Nanobody design against a HupH C-terminal domain-containing protein

Target, a HupH hydrogenase expression protein C-terminal domain-containing protein from Pseudomonadota: MTEDGLTLKDFMPKSATGNVPLLLHEIRHALRKLAETGERTVIDLGGIPMFGTEIEEFDRMLGRGEVSATIEAGGPTEIWETEFPGVWRVIHRTAEGLTLARQIEIATVPDILAAQPSDIAAGLARLSTRLAYEYDQEDAK

Starting nanobody (VHH): QVQLQESGGGLVQAGGSLRLSCAASGSISRISAAGWYRQAPGKQREFVAISDDDFADYAGSVKGRFTISRDNAKNTVYLQMNSLEPEDTAVYYCNVFIRSKIYWGQGTQVTVSA

This is the structural model for those sequences.
């Protein structure tokens, strides 16, 4: 007890925004649409203020599942499955470690993990070149 | 820019009914999740009702008396309040989720006289 007649619960912040319940219901709505139609949804948390213990409440309600990934490209993008298959947390950071964006992606797999068509084409070209260098002993093709 | 217009409040005697409306304008996107909250003088804002297209839930103190509903064509969410009691007196606020943002109404006064 830090002061006479007061407990720690007397200093816990009140819900500052009230946004967490509505956000969780929107995630449920989006998950239902994914299940029914395959429709993907991305929710950018940057437009949804949450303060103090609301962030911890939100994190606790979604939990963590078994799958995570990191993409290292100038700054890390961290991806976690929540306890609800199809609901993913995606956090983009700068190289300096500052949070750039926080997103919820409702999808079978987050879109950023998919190889883009241009990257696939570059990979094909690169593999083709490597195979020619390593194994193509003949002249003139 | 999205704007919410709340309406339907006013003065009503105990046992009466009111229907609150929360209409979104300035957006072509529909309301998805939506909720109602209230704040009586000197008290904290408290949860009243919440819904999406397939689900609704209510605070225990209003369950059975209040019903949340919506009209997607009008981009409007409603709160039907029946069997009103003086303890229901408060400013009522809606909030709505539209395209990764949450918007709050300005509030509408409901006063229930004994």
């Amino acid at each position: 007890m830090t002061e006479d007649g007061l407990t720690l619960k007397d200093f816990m912040p009140k819900s500052a925004t009230g946004n967490v319940p509505l956000l969780l219901h929107e995630i449920r709505h989006a998950l239902r649409k994914l299940a029914e139609t395959g429709e993907r949804t991305v929710i950018d948390l940057g437009g949804i203020p949450m303060f103090g213990t609301e962030i911890e409440e939100f994190d606790r309600m979604l939990g963590r599942g078994e799958v995570s990934a990191t993409i290292e490209a100038g700054g890390p993008t961290e991806i976690w499955e929540t306890e609800f298959p199809g609901v993913w947390r995606v956090i983009h950071r700068t190289a300096e470690g500052l949070t750039l964006a926080r997103q919820i992606e409702i999808a079978t797999v987050p879109d950023i993990l998919a190889a883009q068509p241009s990257d696939i084409a570059a990979g094909l070209a690169r593999l083709s070149t490597r195979l020619a260098y390593e194994y193509d002993q003949e002249d003139a093709k | 820019q999205v704007q919410l217009q709340e309406s339907g409040g006013g003065l009503v005697q105990a046992g009466g009914s009111l229907r609150l409306s929360c209409a979104a304008s300035g957006s072509i996107s529909r309301i998805s999740a939506a909720g109602w909250y209230r704040q009586a003088p000197g008290k904290q804002r408290e949860f009243v009702a919440i819904s999406d297209d397939d689900f609704a839930d209510y605070a225990g103190s209003v369950k059975g008396r209040f019903t949340i509903s919506r009209d997607n064509a009008k981009n409007t969410v409603y709160l039907q309040m029946n069997s009103l009691e003086p303890e229901d007196t408060a400013v009522y606020y809606c909030n709505v989720f539209i395209r990764s943002k949450i918007y709050w109404g300005q509030g509408t006064q409901v006063t229930v006289s004994a």

The site centres on a helical stretch of the target, where hydrophobic Leu22 and Leu23 lead into polar His25, Glu26, Arg28, His29 and Arg32. It also takes in Gly18 and Asn19, a strand from Val42 to Asp44, and Ile48 in a loop. Residues are numbered sequentially along each chain, not by an antibody scheme. Every structure here is a model, and every effect on binding comes from a computed assessment of the interface rather than an experiment.

The first variant carries G35A in CDR1, where the glycine only grazes target Leu22. It scores above the starting nanobody and becomes the current lead. Ala35 meets Leu22 just as lightly, so the contacts do not explain the gain, though alanine may steady the backbone.

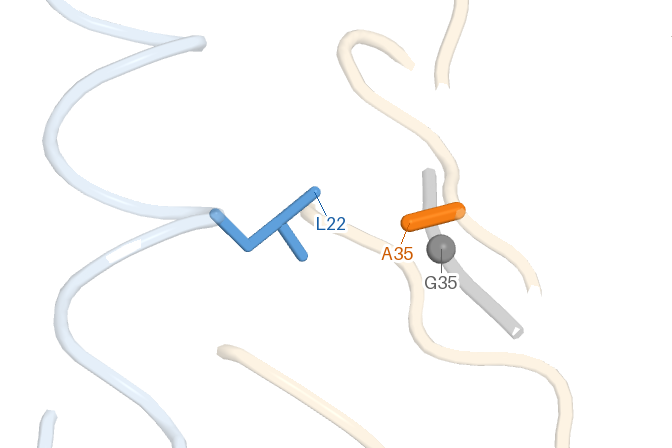
G35A beside target Leu22, with the old residue in gray, the new side chain in orange and the target in blue. These views use one predicted model apiece and draw its polar contacts as dashes; some don't hold up in repeat predictions, and the text doesn't count them.

A33V replaces a CDR1 alanine that rests against target Leu22 and Glu26 and hydrogen-bonds to Glu26 through its backbone. Predicted affinity increases, and the replacement is carried forward. Val33 lacks the hydrogen bond in this model, but it keeps both neighbours and also reaches target His25 and His29, while binder Phe97 picks up contact with target Ile48. The branched side chain probably covers the helix face more fully.

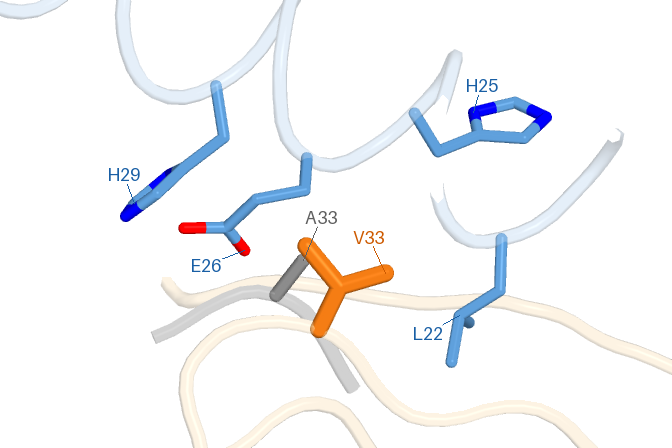
A33V with target Leu22, His25, Glu26 and His29.

A34P+F55L+F97L alters all three CDRs. Binder Ala34 brushes target Leu22, Phe55 lies against target Arg28, and Phe97 sits among target Leu22, Glu26 and Ile48. The variant scores far below the current lead. It cannot be placed reliably on the target, so its contacts are unknown. Proline may distort the backbone and the leucines may cover less surface than the rings, but these effects cannot be separated.

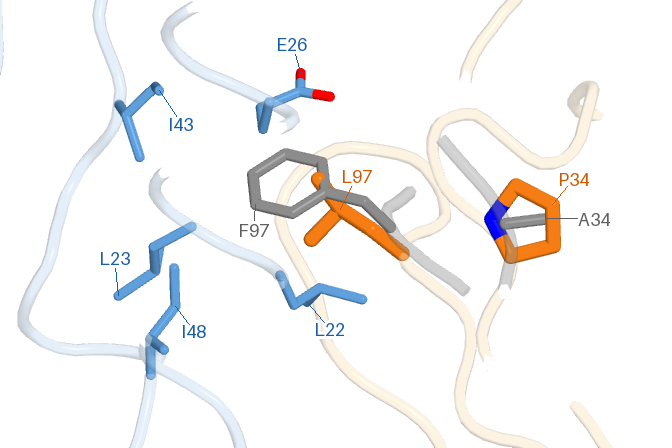
F97L and A34P with target Leu22, Leu23, Glu26, Ile43 and Ile48.

In S32R+D54L+I102A, the outgoing serine hydrogen-bonds to target Glu26, the aspartate forms a salt bridge with target Arg32, and the isoleucine nestles among target Asn19, Leu22, Leu23 and Ile48. Predicted affinity decreases sharply, and no dependable binding mode emerges. Lost polar pairings, a gap left by the small alanine, or both could be responsible.

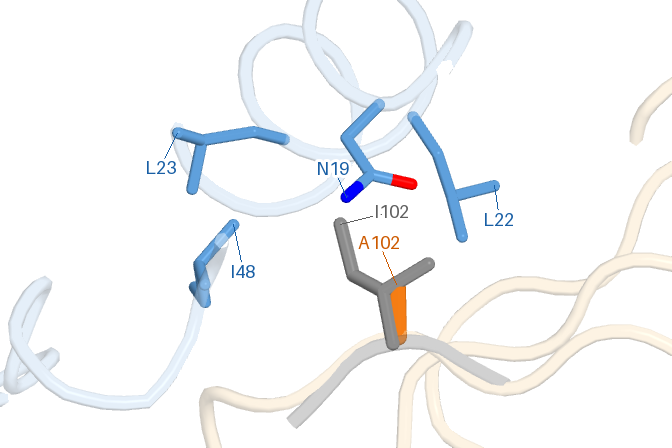
I102A overlaid on the current lead's pose, with target Asn19, Leu22, Leu23 and Ile48.

D52W acts on a CDR2 aspartate that touches and hydrogen-bonds to target His29 and forms a salt bridge with target Arg32. This variant badly underperforms the current lead in silico, and its position on the target is uncertain. Tryptophan cannot supply the charge pairing and may also be too bulky here.

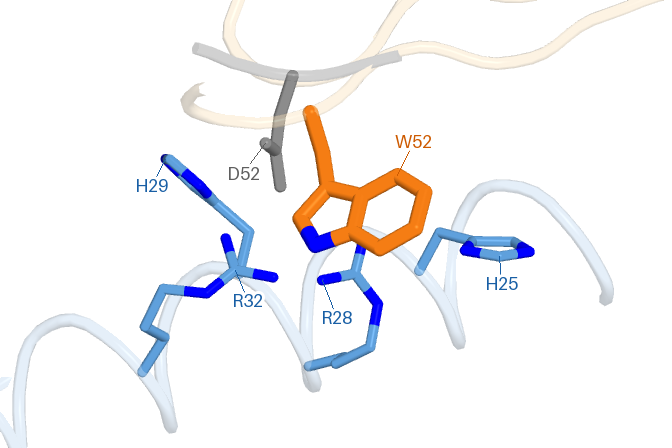
D52W overlaid on the current lead's pose, with target His25, Arg28, His29 and Arg32.

A34S adds a hydroxyl to the CDR1 alanine that skims target Leu22. The variant scores about level with the current lead and is not kept. Serine makes the same marginal contact, which suggests that either small residue fits.

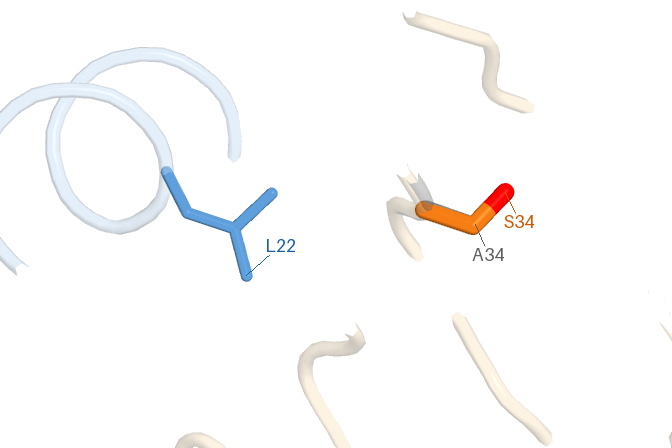
A34S beside target Leu22, with the earlier binder overlaid on the variant's pose.

D52Q puts glutamine in place of the aspartate that engages target His29 and Arg32. A large decrease in predicted affinity follows, and the modelled complex is unreliable. Glutamine can still form hydrogen bonds, but it is neutral and longer. Taken with the tryptophan result, this suggests that the position depends on aspartate's charge, its short reach or both.

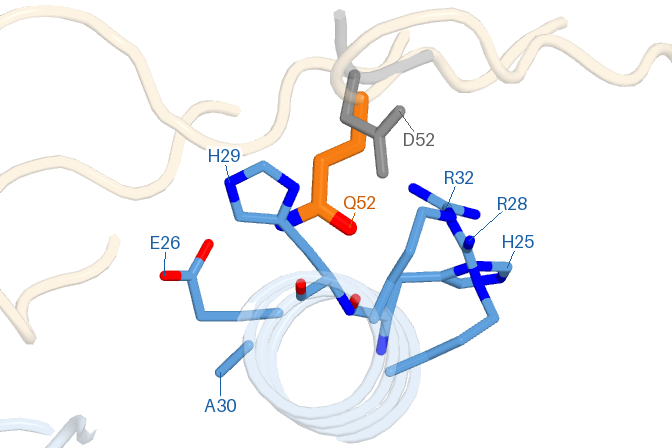
D52Q overlaid on the current lead's pose, with target residues including His25, Arg28, His29 and Arg32.

S100G removes a CDR3 side chain that leans on target Asp44 and hydrogen-bonds to its backbone. Predicted affinity is essentially unchanged, so the current lead keeps serine. Glycine only skirts target Asp44, Gly47 and Ile48, and binder Phe97 loses contact with target Leu22. The serine's hydrogen bond appears to contribute little on balance.

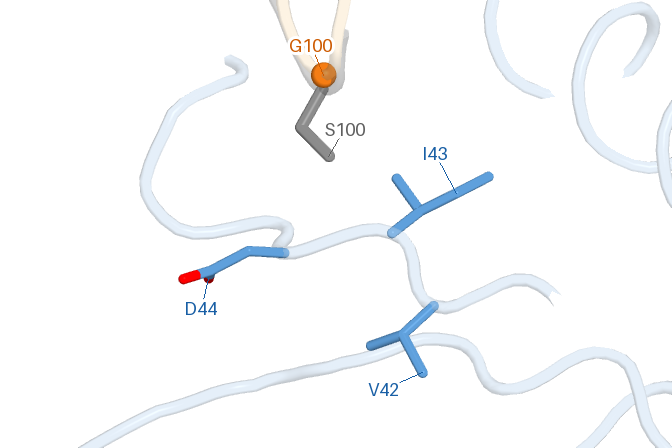
S100G with target Val42, Ile43 and Asp44.

F97I exchanges the CDR3 ring that contacts target Leu22, Glu26 and Ile48 for a branched aliphatic side chain. The variant scores far below the current lead and has no trustworthy placement. Because this replacement comes alone, it indicates that hydrophobicity is not enough at position 97. The size or flat shape of phenylalanine probably helps it span the target's helix and loop.

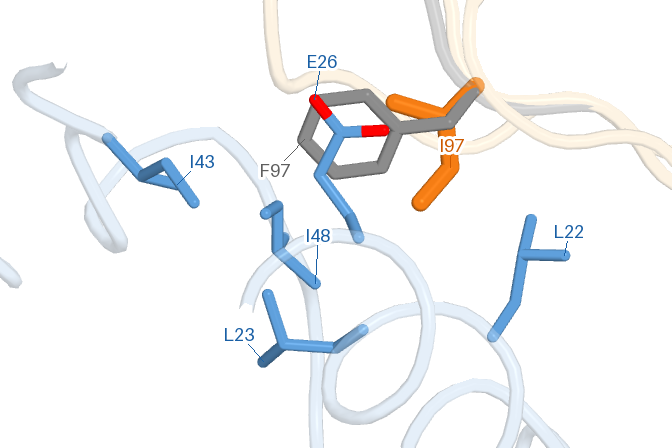
F97I overlaid on the current lead's pose, with target Leu22, Leu23, Glu26, Ile43 and Ile48.

I50N+D54V+F97R changes the same phenylalanine, along with an isoleucine lying against target His25 and an aspartate paired with target Arg32. In silico it underperforms the current lead by a wide margin, leaving no clear interface to inspect. Putting a charge beside target Leu22 and Ile48 is a plausible cost, although either CDR2 replacement may contribute.

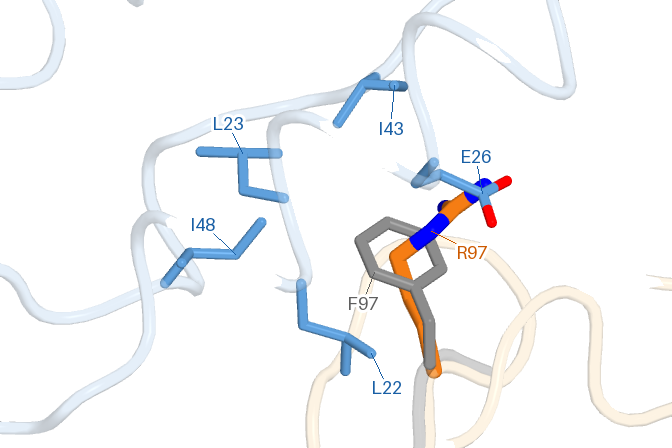
F97R overlaid on the current lead's pose, with target Leu22, Leu23, Glu26, Ile43 and Ile48.

D54N+R99A+S100D redistributes charge. Binder Asp54 pairs with target Arg32 but also lies near the like-charged target Glu36. Binder Arg99 has no persistent partner on the target, and Ser100 bonds to the backbone of target Asp44. Predicted affinity increases, and all three replacements join G35A+A33V in the current lead.

Neither Asn54 nor Ala99 holds a lasting contact with the target, while Asp100 keeps the backbone bond and lies along both target Ile43 and Asp44. Elsewhere, binder Val33 regains its backbone hydrogen bond to target Glu26, and Phe97 loses contact with target Leu22. Relief of repulsion near Glu36 and a broader fit along the strand may both help, but no single replacement can be credited.

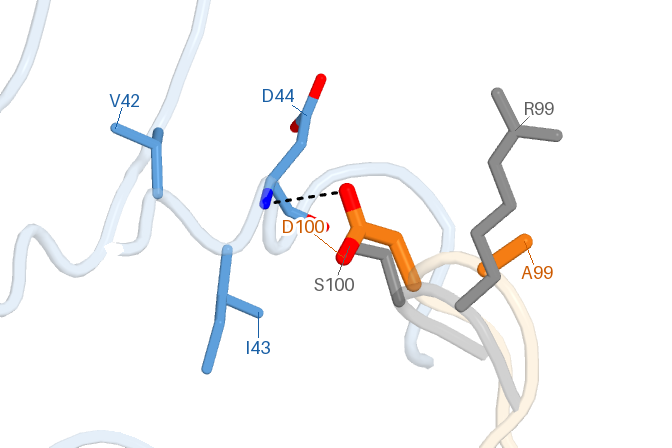
S100D and R99A with target Val42, Ile43 and Asp44.

D100E lengthens the acidic side chain that lies along target Ile43 and Asp44 and bonds to the latter's backbone. The variant performs on a par with the current lead in silico and is not adopted. Glu100 makes only glancing contact with target Ile48, and the bond from binder Val33 to target Glu26 disappears. As with S100G, the strand contacts seem dispensable.

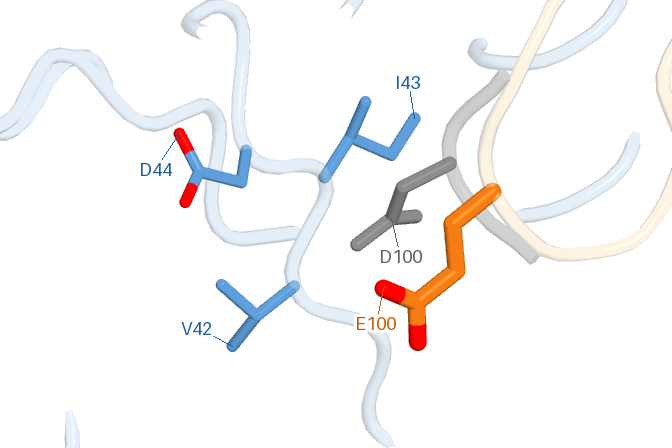
D100E with target Val42, Ile43 and Asp44.

A34S+F55D+D100G replaces the alanine near target Leu22, the ring now resting on target Arg28 and Arg32, and the aspartate on the target strand. Predicted affinity holds roughly steady, and the current lead stands. Ser34 still grazes Leu22, Gly100 brushes target Ile48, and Asp55 forms a salt bridge with target Arg32. Binder Asp52 lets go of target His29, and Val33 loses its bond to target Glu26. The new charge pair may offset these losses, or the lost contacts may matter little.

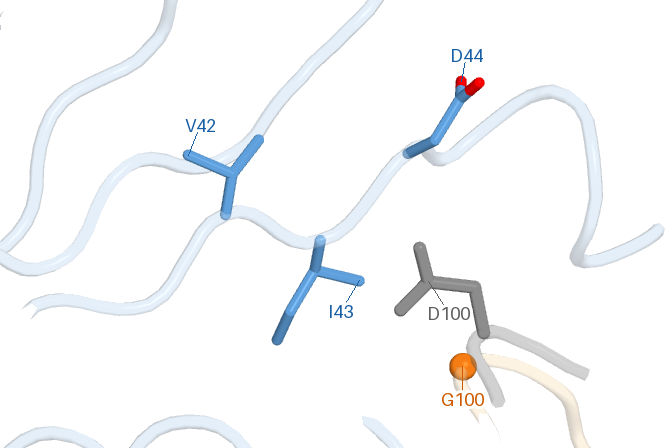
D100G with target Val42, Ile43 and Asp44.

F55Y adds a hydroxyl to the CDR2 ring lying against target Arg28 and Arg32. It scores about the same as the current lead and is not carried forward. Tyrosine rests on the same arginines, so the ring presumably does the same job with little help from the hydroxyl.

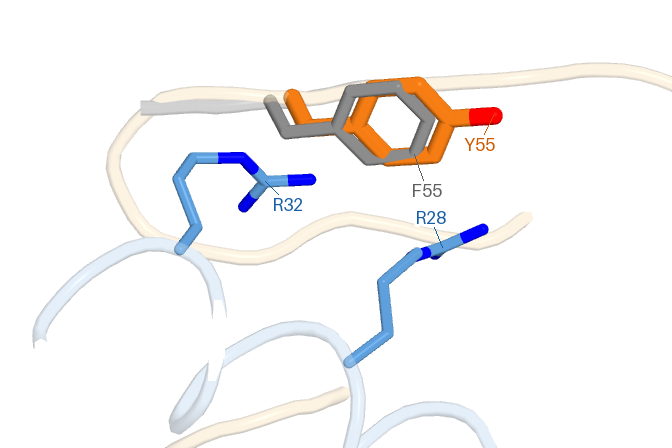
F55Y with target Arg28 and Arg32.

F55D+F97K+D100F replaces the ring on target Arg28 and Arg32, the ring on target Glu26 and Ile48, and the aspartate along target Ile43 and Asp44. Predicted affinity decreases steeply relative to the current lead, and the binding geometry is unresolved. F97K is a likely contributor, since every variant lacking Phe97 fares poorly and F55D is tolerated in another combination. The bulk of Phe100 could also play a part.

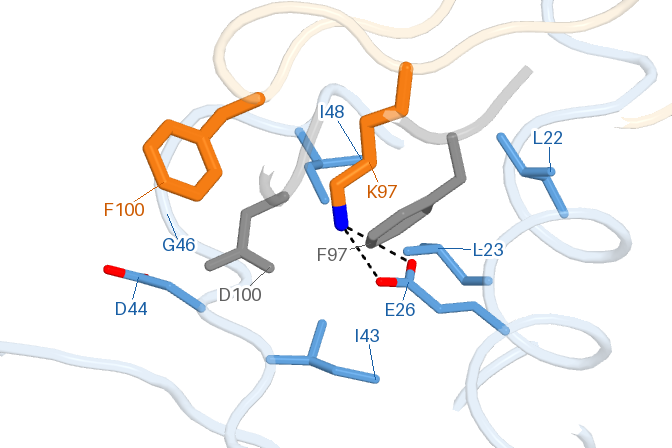
F97K and D100F with target residues including Leu22, Glu26, Ile43, Asp44 and Ile48.

The best design overall is G35A+A33V+D54N+R99A+S100D. It scores far above the starting nanobody, and its interface is predicted with confidence.

Final sequence: QVQLQESGGGLVQAGGSLRLSCAASGSISRISVAAWYRQAPGKQREFVAISDDNFADYAGSVKGRFTISRDNAKNTVYLQMNSLEPEDTAVYYCNVFIADKIYWGQGTQVTVSA

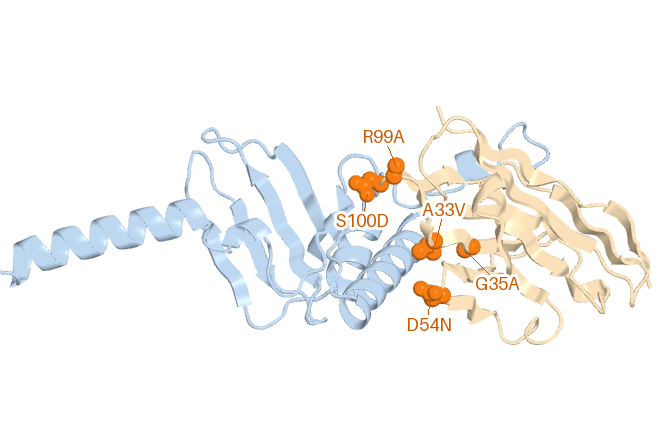
The final complex, with the target in pale blue, the binder in pale orange and the side chains that differ from the start as orange spheres.

The predictions favour a binder that covers the target helix with nonpolar side chains and meets its basic end with a short acidic one. The clearest preferences are valine at binder position 33, against target Leu22, His25, Glu26 and His29; aspartate at 52, facing target His29 and Arg32; and phenylalanine at 97, against target Glu26 and Ile48. Alanine is preferred to glycine at 35, and Asn54, Ala99 and Asp100 are favoured as a set. The modelled interface also uses binder Ser32 at target Glu26, Ile50 at target His25, Asn95 and Ile102 around target Leu22, and Trp104 at target Gly18 and Asn19, although none of these is varied alone.

There appears to be room for serine at binder position 34, tyrosine at 55 (or aspartate, in one combination), and glycine or glutamate at 100. The predictions disfavour replacing Asp52 with a larger neutral residue or giving up the ring at 97. Proline at 34, arginine at 32, asparagine at 50, a hydrophobic residue at 54 and alanine at 102 also call for caution, though the evidence against them comes only from combined replacements.